Biochemist: The target is a Rieske domain-containing protein from Tetrapoda, possibly just one domain of it.

Target sequence: MDLDGSEQDPEVQEHSPVYVGREEDIKKSERMTAVVHDREVVIFYHKEEYHAMDIRCYHSGGPLHLGEIEDFDGRPCIVCPWHKYKITLATGEGLYQSINPRDPSAKPKWCSKGVKQRIHKVTVDNGSIYVTLSNEPFKCDSDFYATGDFKVIRSPFR

Starting minibinder: GLSIEERVKEALEFAKENFKEENKELFNLLIKKFGEKEFEKILKLLEKRIEEAIKEKVKDSEDYKEEMEIIIYQFFDNFFYSVKELEENQ

Structure prediction before any mutation:
Amino acid sequence: MDLDGSEQDPEVQEHSPVYVGREEDIKKSERMTAVVHDREVVIFYHKEEYHAMDIRCYHSGGPLHLGEIEDFDGRPCIVCPWHKYKITLATGEGLYQSINPRDPSAKPKWCSKGVKQRIHKVTVDNGSIYVTLSNEPFKCDSDFYATGDFKVIRSPFR
Amino acid sequence: GLSIEERVKEALEFAKENFKEENKELFNLLIKKFGEKEFEKILKLLEKRIEEAIKEKVKDSEDYKEEMEIIIYQFFDNFFYSVKELEENQ
């Protein structure tokens, strides 16, 4: 039944939804930023869908709300303006171009690092937009820059 | 000043040395995994691919240096991540 292998903490409660703005405004700007329970988020409106995620890029904390949205491997992504990391809007996956270690001259192909940027829930009620912070128990790399209590993570991908 | 080709080689060497300094443990693991001779061969092929990517993206532009640095960084970062994926699929 639970094939994802994660356990939920029974003491974790759902975060209450927070009003962040009006549909009529974001449909014009196509994005907005908000602070939801002390966590900075960005909300994108793209192809008639809403996507909320941590505003600071999982890699080095770059400002995702200033990035461009582009398609990679058929998937819409926000591209961080600092180092051009590609994060899928729908799932928060980090996309990268895989290099064959035995033949680096071969054409790279698109692959996923898995979920790196925490995605938050967006709901719309009578033209009002609400964001509910994710309470999923897994650790997500974007958490490092989204909390005030963090350490420098030594990563070979810095 | 320097030709585009000379600038590319200089930037690549500088970026390679910086990446090595920041990632010594990773480089030691790669040497252990592939062997020193094979790893040097892999690095030379990677450098050729990076040079090709830079030539494809860089035009006669005063701002080309930042683009080169990003391209070099991403290639090394992507290469490392690809090696990590290979190990995890064993």

Structural biologist: All the structures and binding outcomes here come from computation, and none has been measured.

Biochemist: What happens with N78P in the binder?

Structural biologist: Asn78, in helix 4, lies against the target's Tyr96, Gln97 and Ile99 and hydrogen bonds to the Gln97 backbone. The mutant is predicted to bind more weakly than the starting design. Proline still touches Tyr96 and Ile99, but the hydrogen bond disappears and the binder shifts. Proline has no donor to offer and probably strains the helix too.

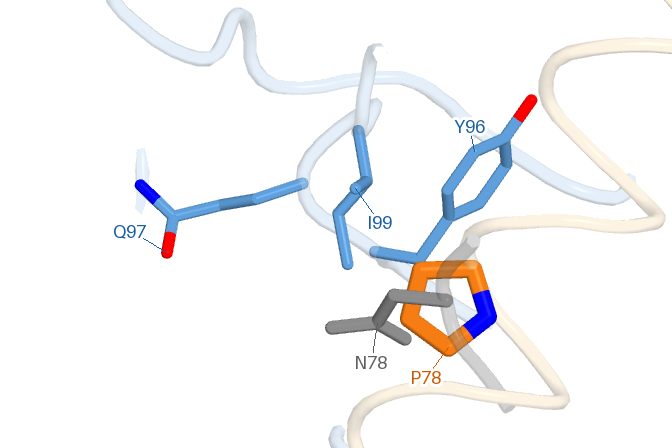
N78P is shown with target Tyr96, Gln97 and Ile99, with the old side chain gray, the new one orange and target residues blue. The close-ups each come from a single predicted structure, whose polar contacts are dashed; only those that persist from model to model count as bonds in the text.

Biochemist: And F80M together with S82Y?

Structural biologist: Both are in helix 4. Phe80 has no lasting target contact, while Ser82 hydrogen bonds to the target's Ser98 and the backbone of Ile99. This design scores below the running best, still the starting sequence. No reliable binding arrangement emerges. Tyrosine may be too large for the serine's place, but either mutation could be responsible.

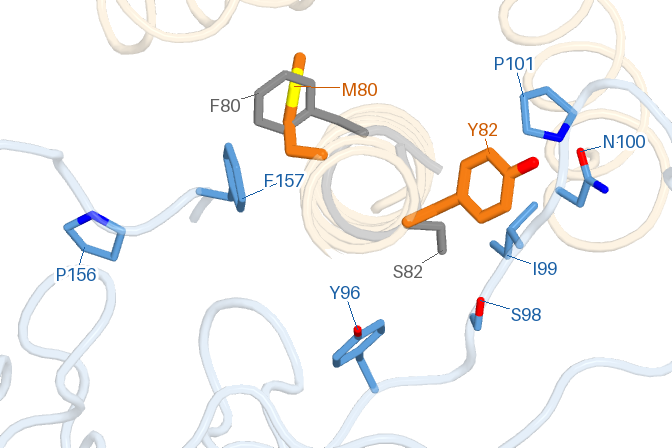
S82Y and F80M are shown near target Tyr96, Ser98, Ile99 and Pro101.

Biochemist: What about K41Y?

Structural biologist: Lys41, in helix 3, makes no regular contact with the target. Predicted binding is about the same, so the mutation is not kept. Tyrosine finds no partner either, and the contacts that come and go elsewhere seem to make little net difference.

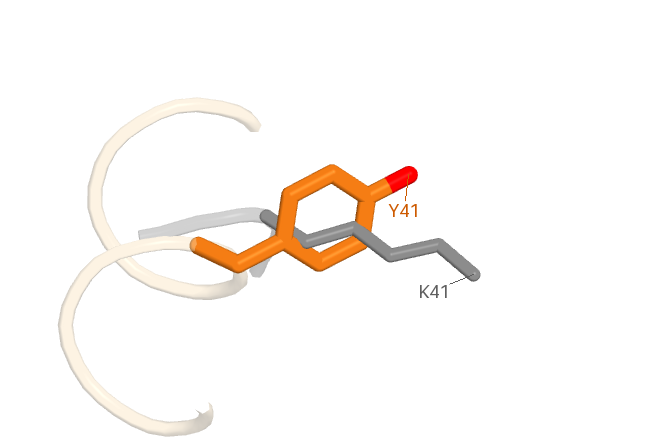
K41Y is shown with no target residue close enough to draw.

Biochemist: How does N78L do?

Structural biologist: It replaces the asparagine that bonds to the backbone of target Gln97. The design is expected to be a much weaker binder, and its placement on the target is uncertain. Leucine is of broadly similar size but cannot hydrogen bond, which suggests that filling the space is not enough.

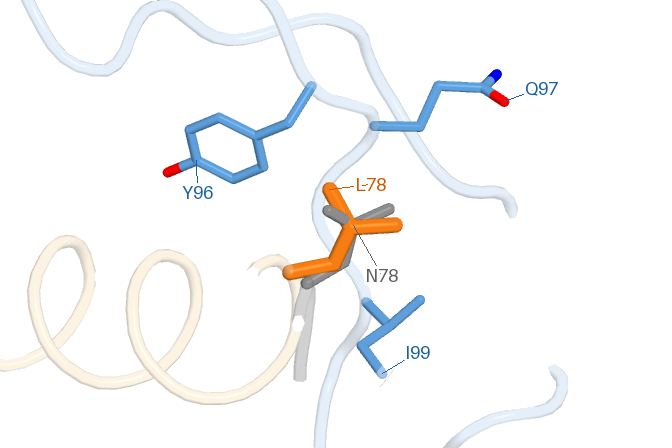
N78L is shown with target Tyr96, Gln97 and Ile99.

Biochemist: What does L26V do?

Structural biologist: Leu26 sits in helix 2 without a steady hold on the target. The design scores level with the running best, which stays. Valine makes no steady contact either, so this small trim away from the interface appears tolerated.

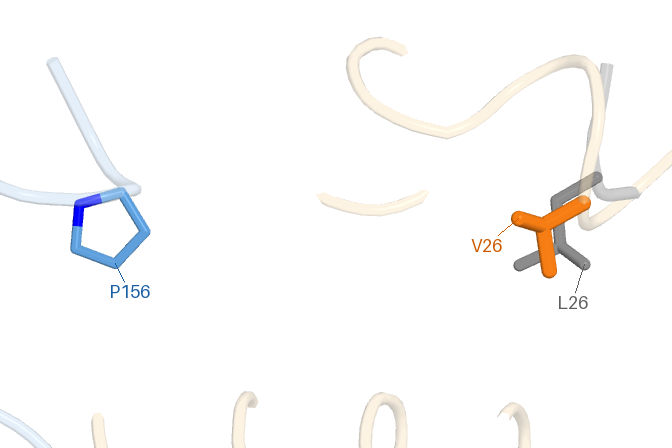
L26V is shown with target Pro156.

Biochemist: Suppose R49H and Q74H go in together?

Structural biologist: Arg49, in helix 3, rests against the target's Ser105. Gln74, in helix 4, touches target Lys84 and hydrogen bonds to the backbone of His83. Predicted binding hardly changes, and neither mutation is carried forward. The binder's His49 touches Pro104 and Ser105, while its His74 keeps the backbone bond and lies against His83 and Tyr85. Histidine plausibly does much the same jobs.

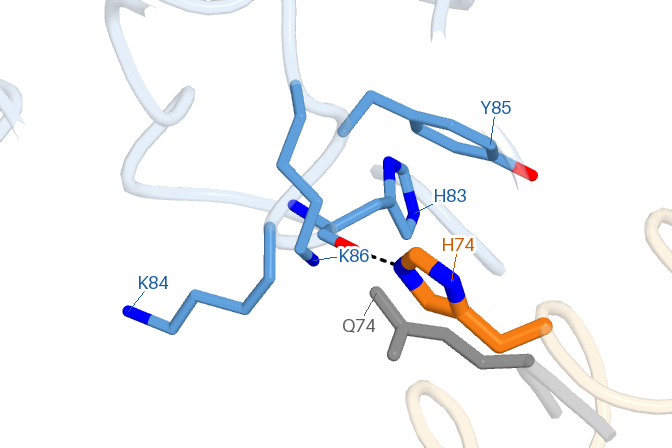
Q74H is shown with target His83, Lys84, Tyr85 and Lys86.

Biochemist: How about Y73L with L86W?

Structural biologist: Both are in helix 4. Tyr73 hydrogen bonds to the target's His59 and touches Tyr85, while Leu86 only grazes target Pro101. The pair is predicted to bind more tightly and becomes the running best. Leu73 gives up the hydrogen bond and settles against target His83, and Trp86 rests on Pro101. The binder's Gln74 and Asp77 also gain contact with Tyr85. Aromatic rings often pair well with proline, so tryptophan may help, but the credit cannot be divided between the two mutations.

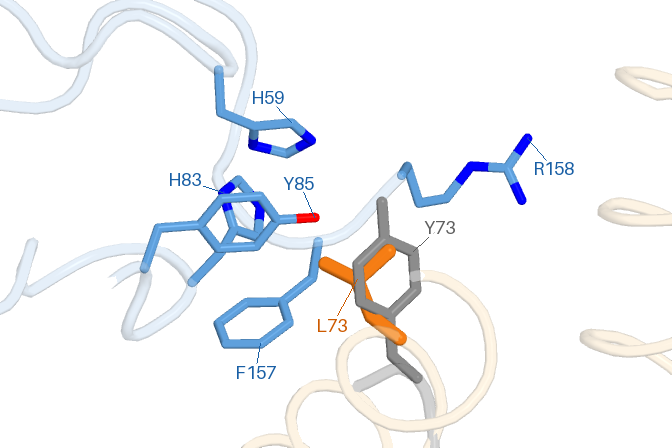
Y73L is shown with target His59, His83, Tyr85, Phe157 and Arg158.

Biochemist: What does V83M do on that background?

Structural biologist: The binder's Val83, in helix 4, now just brushes target Pro101. The design scores above the running best and takes its place. Met83 makes fuller contact with Pro101, although the binder's Asn78 loses touch with Tyr96 and Ile99. The longer, flexible nonpolar chain probably reaches a surface that valine is too short to cover.

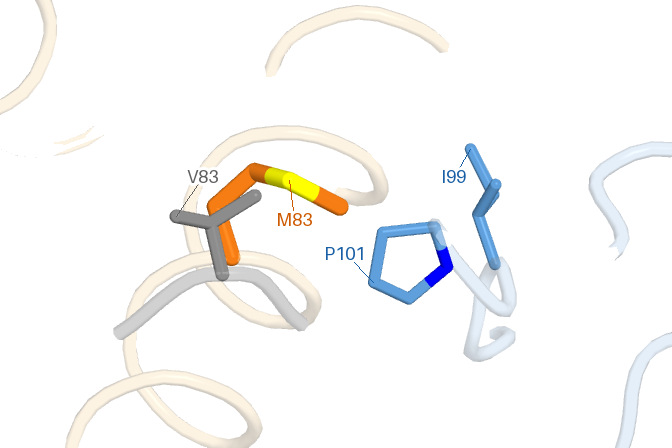
V83M is shown with target Ile99 and Pro101.

Biochemist: And D77E?

Structural biologist: Asp77, in helix 4, lies against the target's Tyr85 and forms a salt bridge with Lys113. With glutamate, the design is predicted to bind far more weakly. Yet Glu77 keeps both interactions and adds a hydrogen bond to Tyr85, so the contacts do not explain the drop. Perhaps the extra methylene is hard to accommodate.

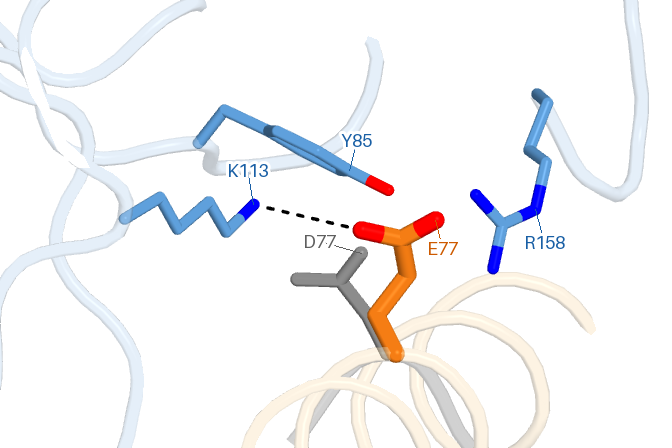
D77E is shown with target Tyr85, Lys113 and Arg158.

Biochemist: What comes of L46R plus N78Q?

Structural biologist: Leu46, in helix 3, is only in faint contact with target Ile99, and Asn78 still bonds to the Gln97 backbone. This design scores far below the running best. Arg46 also just skims Ile99, and Gln78 keeps the backbone bond, but the binder's Phe34, Leu45 and Arg49 lose contacts with the target's Pro101 and Pro104. Either the new charge or the longer amide might disturb the fit. Taken with the proline and leucine results, this suggests that position 78 needs asparagine's shape as well as its hydrogen bond, though the paired mutation leaves that open.

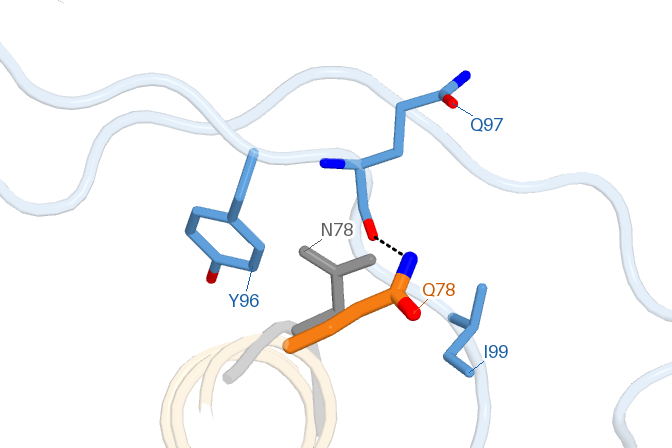
N78Q is shown with target Tyr96, Gln97 and Ile99.

Biochemist: What about E66L?

Structural biologist: Glu66, in helix 4, leans on the target's Phe157. The design is expected to bind about as well as the running best, so glutamate stays. Leucine makes no lasting contact with that ring or any other target residue, which suggests the original contact contributes little.

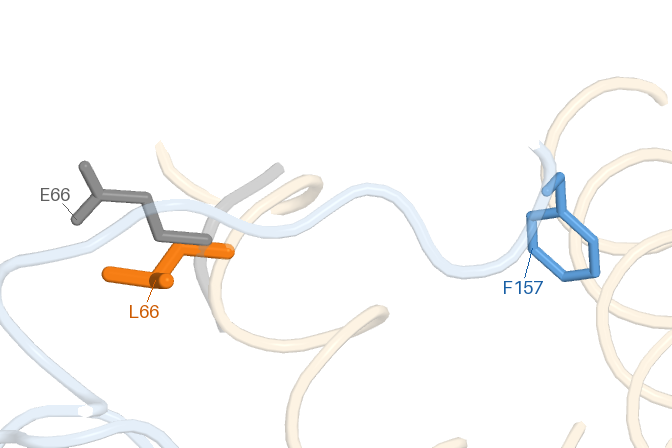
E66L is shown with target Phe157.

Biochemist: How does D77V fare?

Structural biologist: It replaces the aspartate that touches target Tyr85 and pairs with Lys113. The result is expected to be a far weaker binder. Valine scarcely reaches either residue and cannot form a salt bridge. Since glutamate also does badly, the site seems to need both the negative charge and aspartate's short reach.

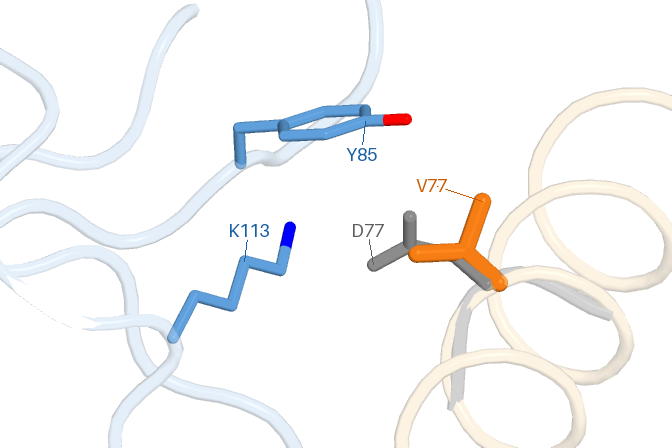
D77V is shown with target Tyr85 and Lys113.

Biochemist: And I70F?

Structural biologist: Ile70, in helix 4, nestles against the target's His83, Lys84 and Phe157. The mutant scores below the running best. Phenylalanine keeps Lys84 and reaches target Trp82, but loses His83 and Phe157, while the binder's Phe79 parts from Ile99. The large, flat ring may fit this spot less well than a compact branched chain.

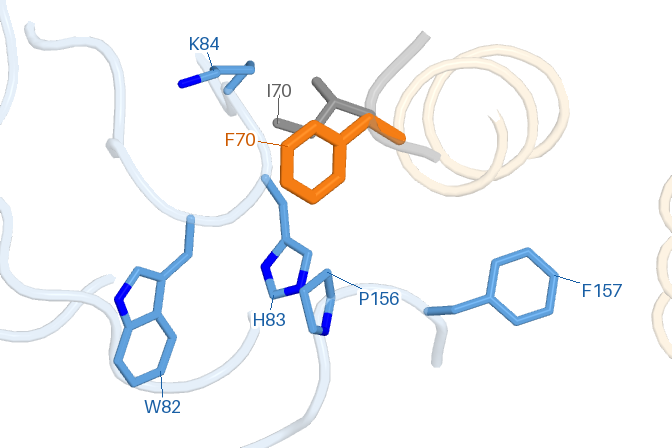
I70F is shown with target Trp82, His83, Lys84, Pro156 and Phe157.

Biochemist: What if L46I accompanies D77V?

Structural biologist: Leu46 lightly touches target Ile99, and Asp77 supplies the salt bridge to Lys113. The combination is predicted to bind much more weakly, with no dependable position on the target. D77V alone causes a large drop, so it could account for this one. Isoleucine offers no rescue, and its own effect is unknown.

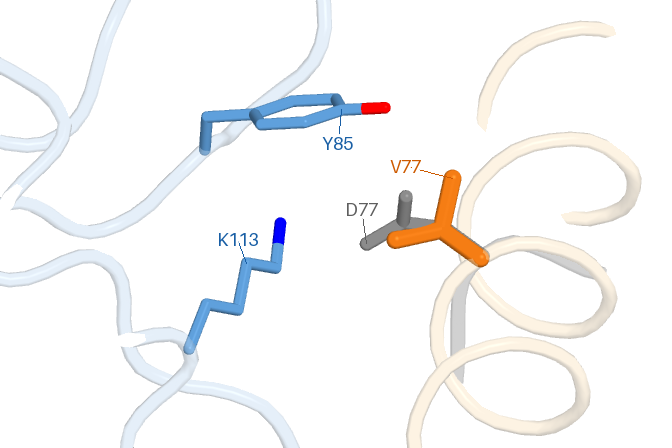
D77V is shown with target Tyr85 and Lys113.

Biochemist: What does L45R do?

Structural biologist: Leu45, in helix 3, sits against the target's Pro104. The design scores about even with the running best and is not kept. Arginine preserves that contact, presumably through its long carbon chain, and adds a hydrogen bond to the backbone of Pro101. An exposed bond like this may gain little over bonding to water.

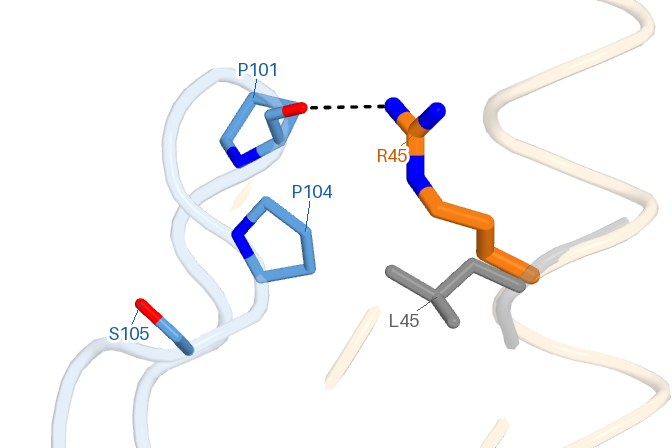
L45R is shown with target Pro101, Pro104 and Ser105.

Biochemist: And E38W?

Structural biologist: Glu38, in helix 3, has no consistent target contact. With tryptophan, the design is expected to be a stronger binder and becomes the running best. Trp38 lies against target Pro101 and hydrogen bonds to its backbone. The binder's Ile42, Leu45 and Phe75 gain contacts with Pro104, Ser105 and Ile99, respectively, though Arg49 loses a bond to the Pro104 backbone. The indole probably suits this loop because it offers both a broad nonpolar face and a hydrogen bond donor.

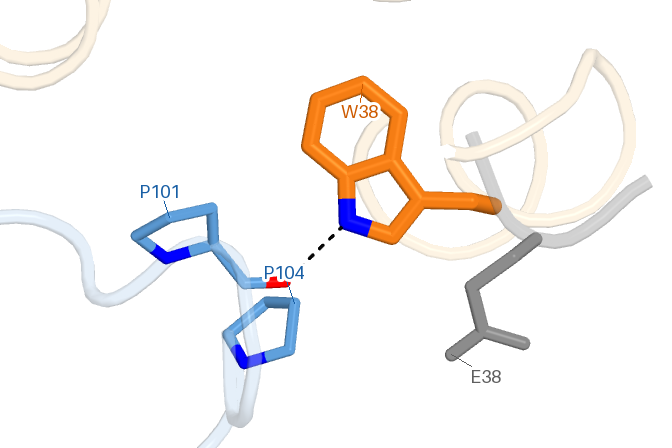
E38W is shown with target Pro101 and Pro104, with the old binder laid onto the new pose.

Biochemist: Which design is best overall?

Structural biologist: The one carrying E38W, Y73L, V83M and L86W. It is predicted to bind far more tightly than the starting design, and its interface is modelled with confidence.

Final sequence: GLSIEERVKEALEFAKENFKEENKELFNLLIKKFGEKWFEKILKLLEKRIEEAIKEKVKDSEDYKEEMEIIILQFFDNFFYSMKEWEENQ

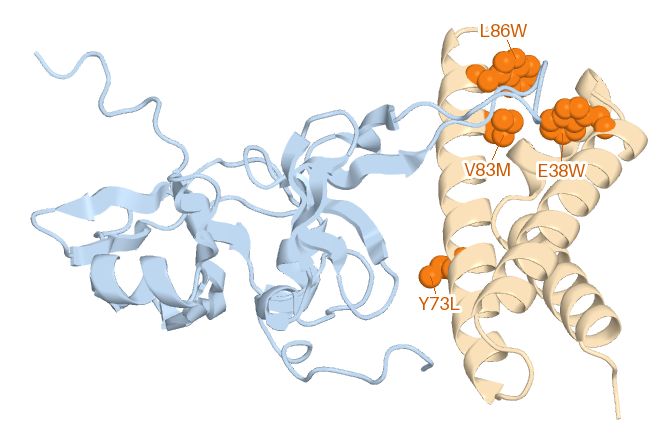
The whole final complex is shown with the target pale blue, the binder pale orange and side chains that differ from the start as orange spheres.

Biochemist: So what does this target want from a binder?

Structural biologist: The predictions favor a precise polar fit along helix 4. That means aspartate at binder position 77, against the target's Tyr85 and Lys113, and asparagine at 78, bonded to the Gln97 backbone. Binder Gln74 and Ser82 bond to the backbone of His83 and Ile99, and histidine appears acceptable at 74. Around them, binder Ile70 touches Lys84, Leu73 meets His83 and Tyr85, Phe75 and Phe79 cover Ile99, and Tyr81 lies against Tyr96 and Lys113.

The predictions also favor large, mostly nonpolar side chains around the target's Pro101: tryptophan at binder position 38, methionine at 83 and tryptophan at 86, the last assessed only together with Leu73. Every predicted improvement adds contact with that proline, whereas the mutations at 26, 41, 45 and 66 make little difference.

They argue against lengthening or neutralizing Asp77, replacing Asn78, putting a bulky ring at 70 and, less certainly, enlarging Ser82. Even a mutation that preserves a salt bridge can be predicted to bind far more weakly, so side chain length deserves as much attention as charge.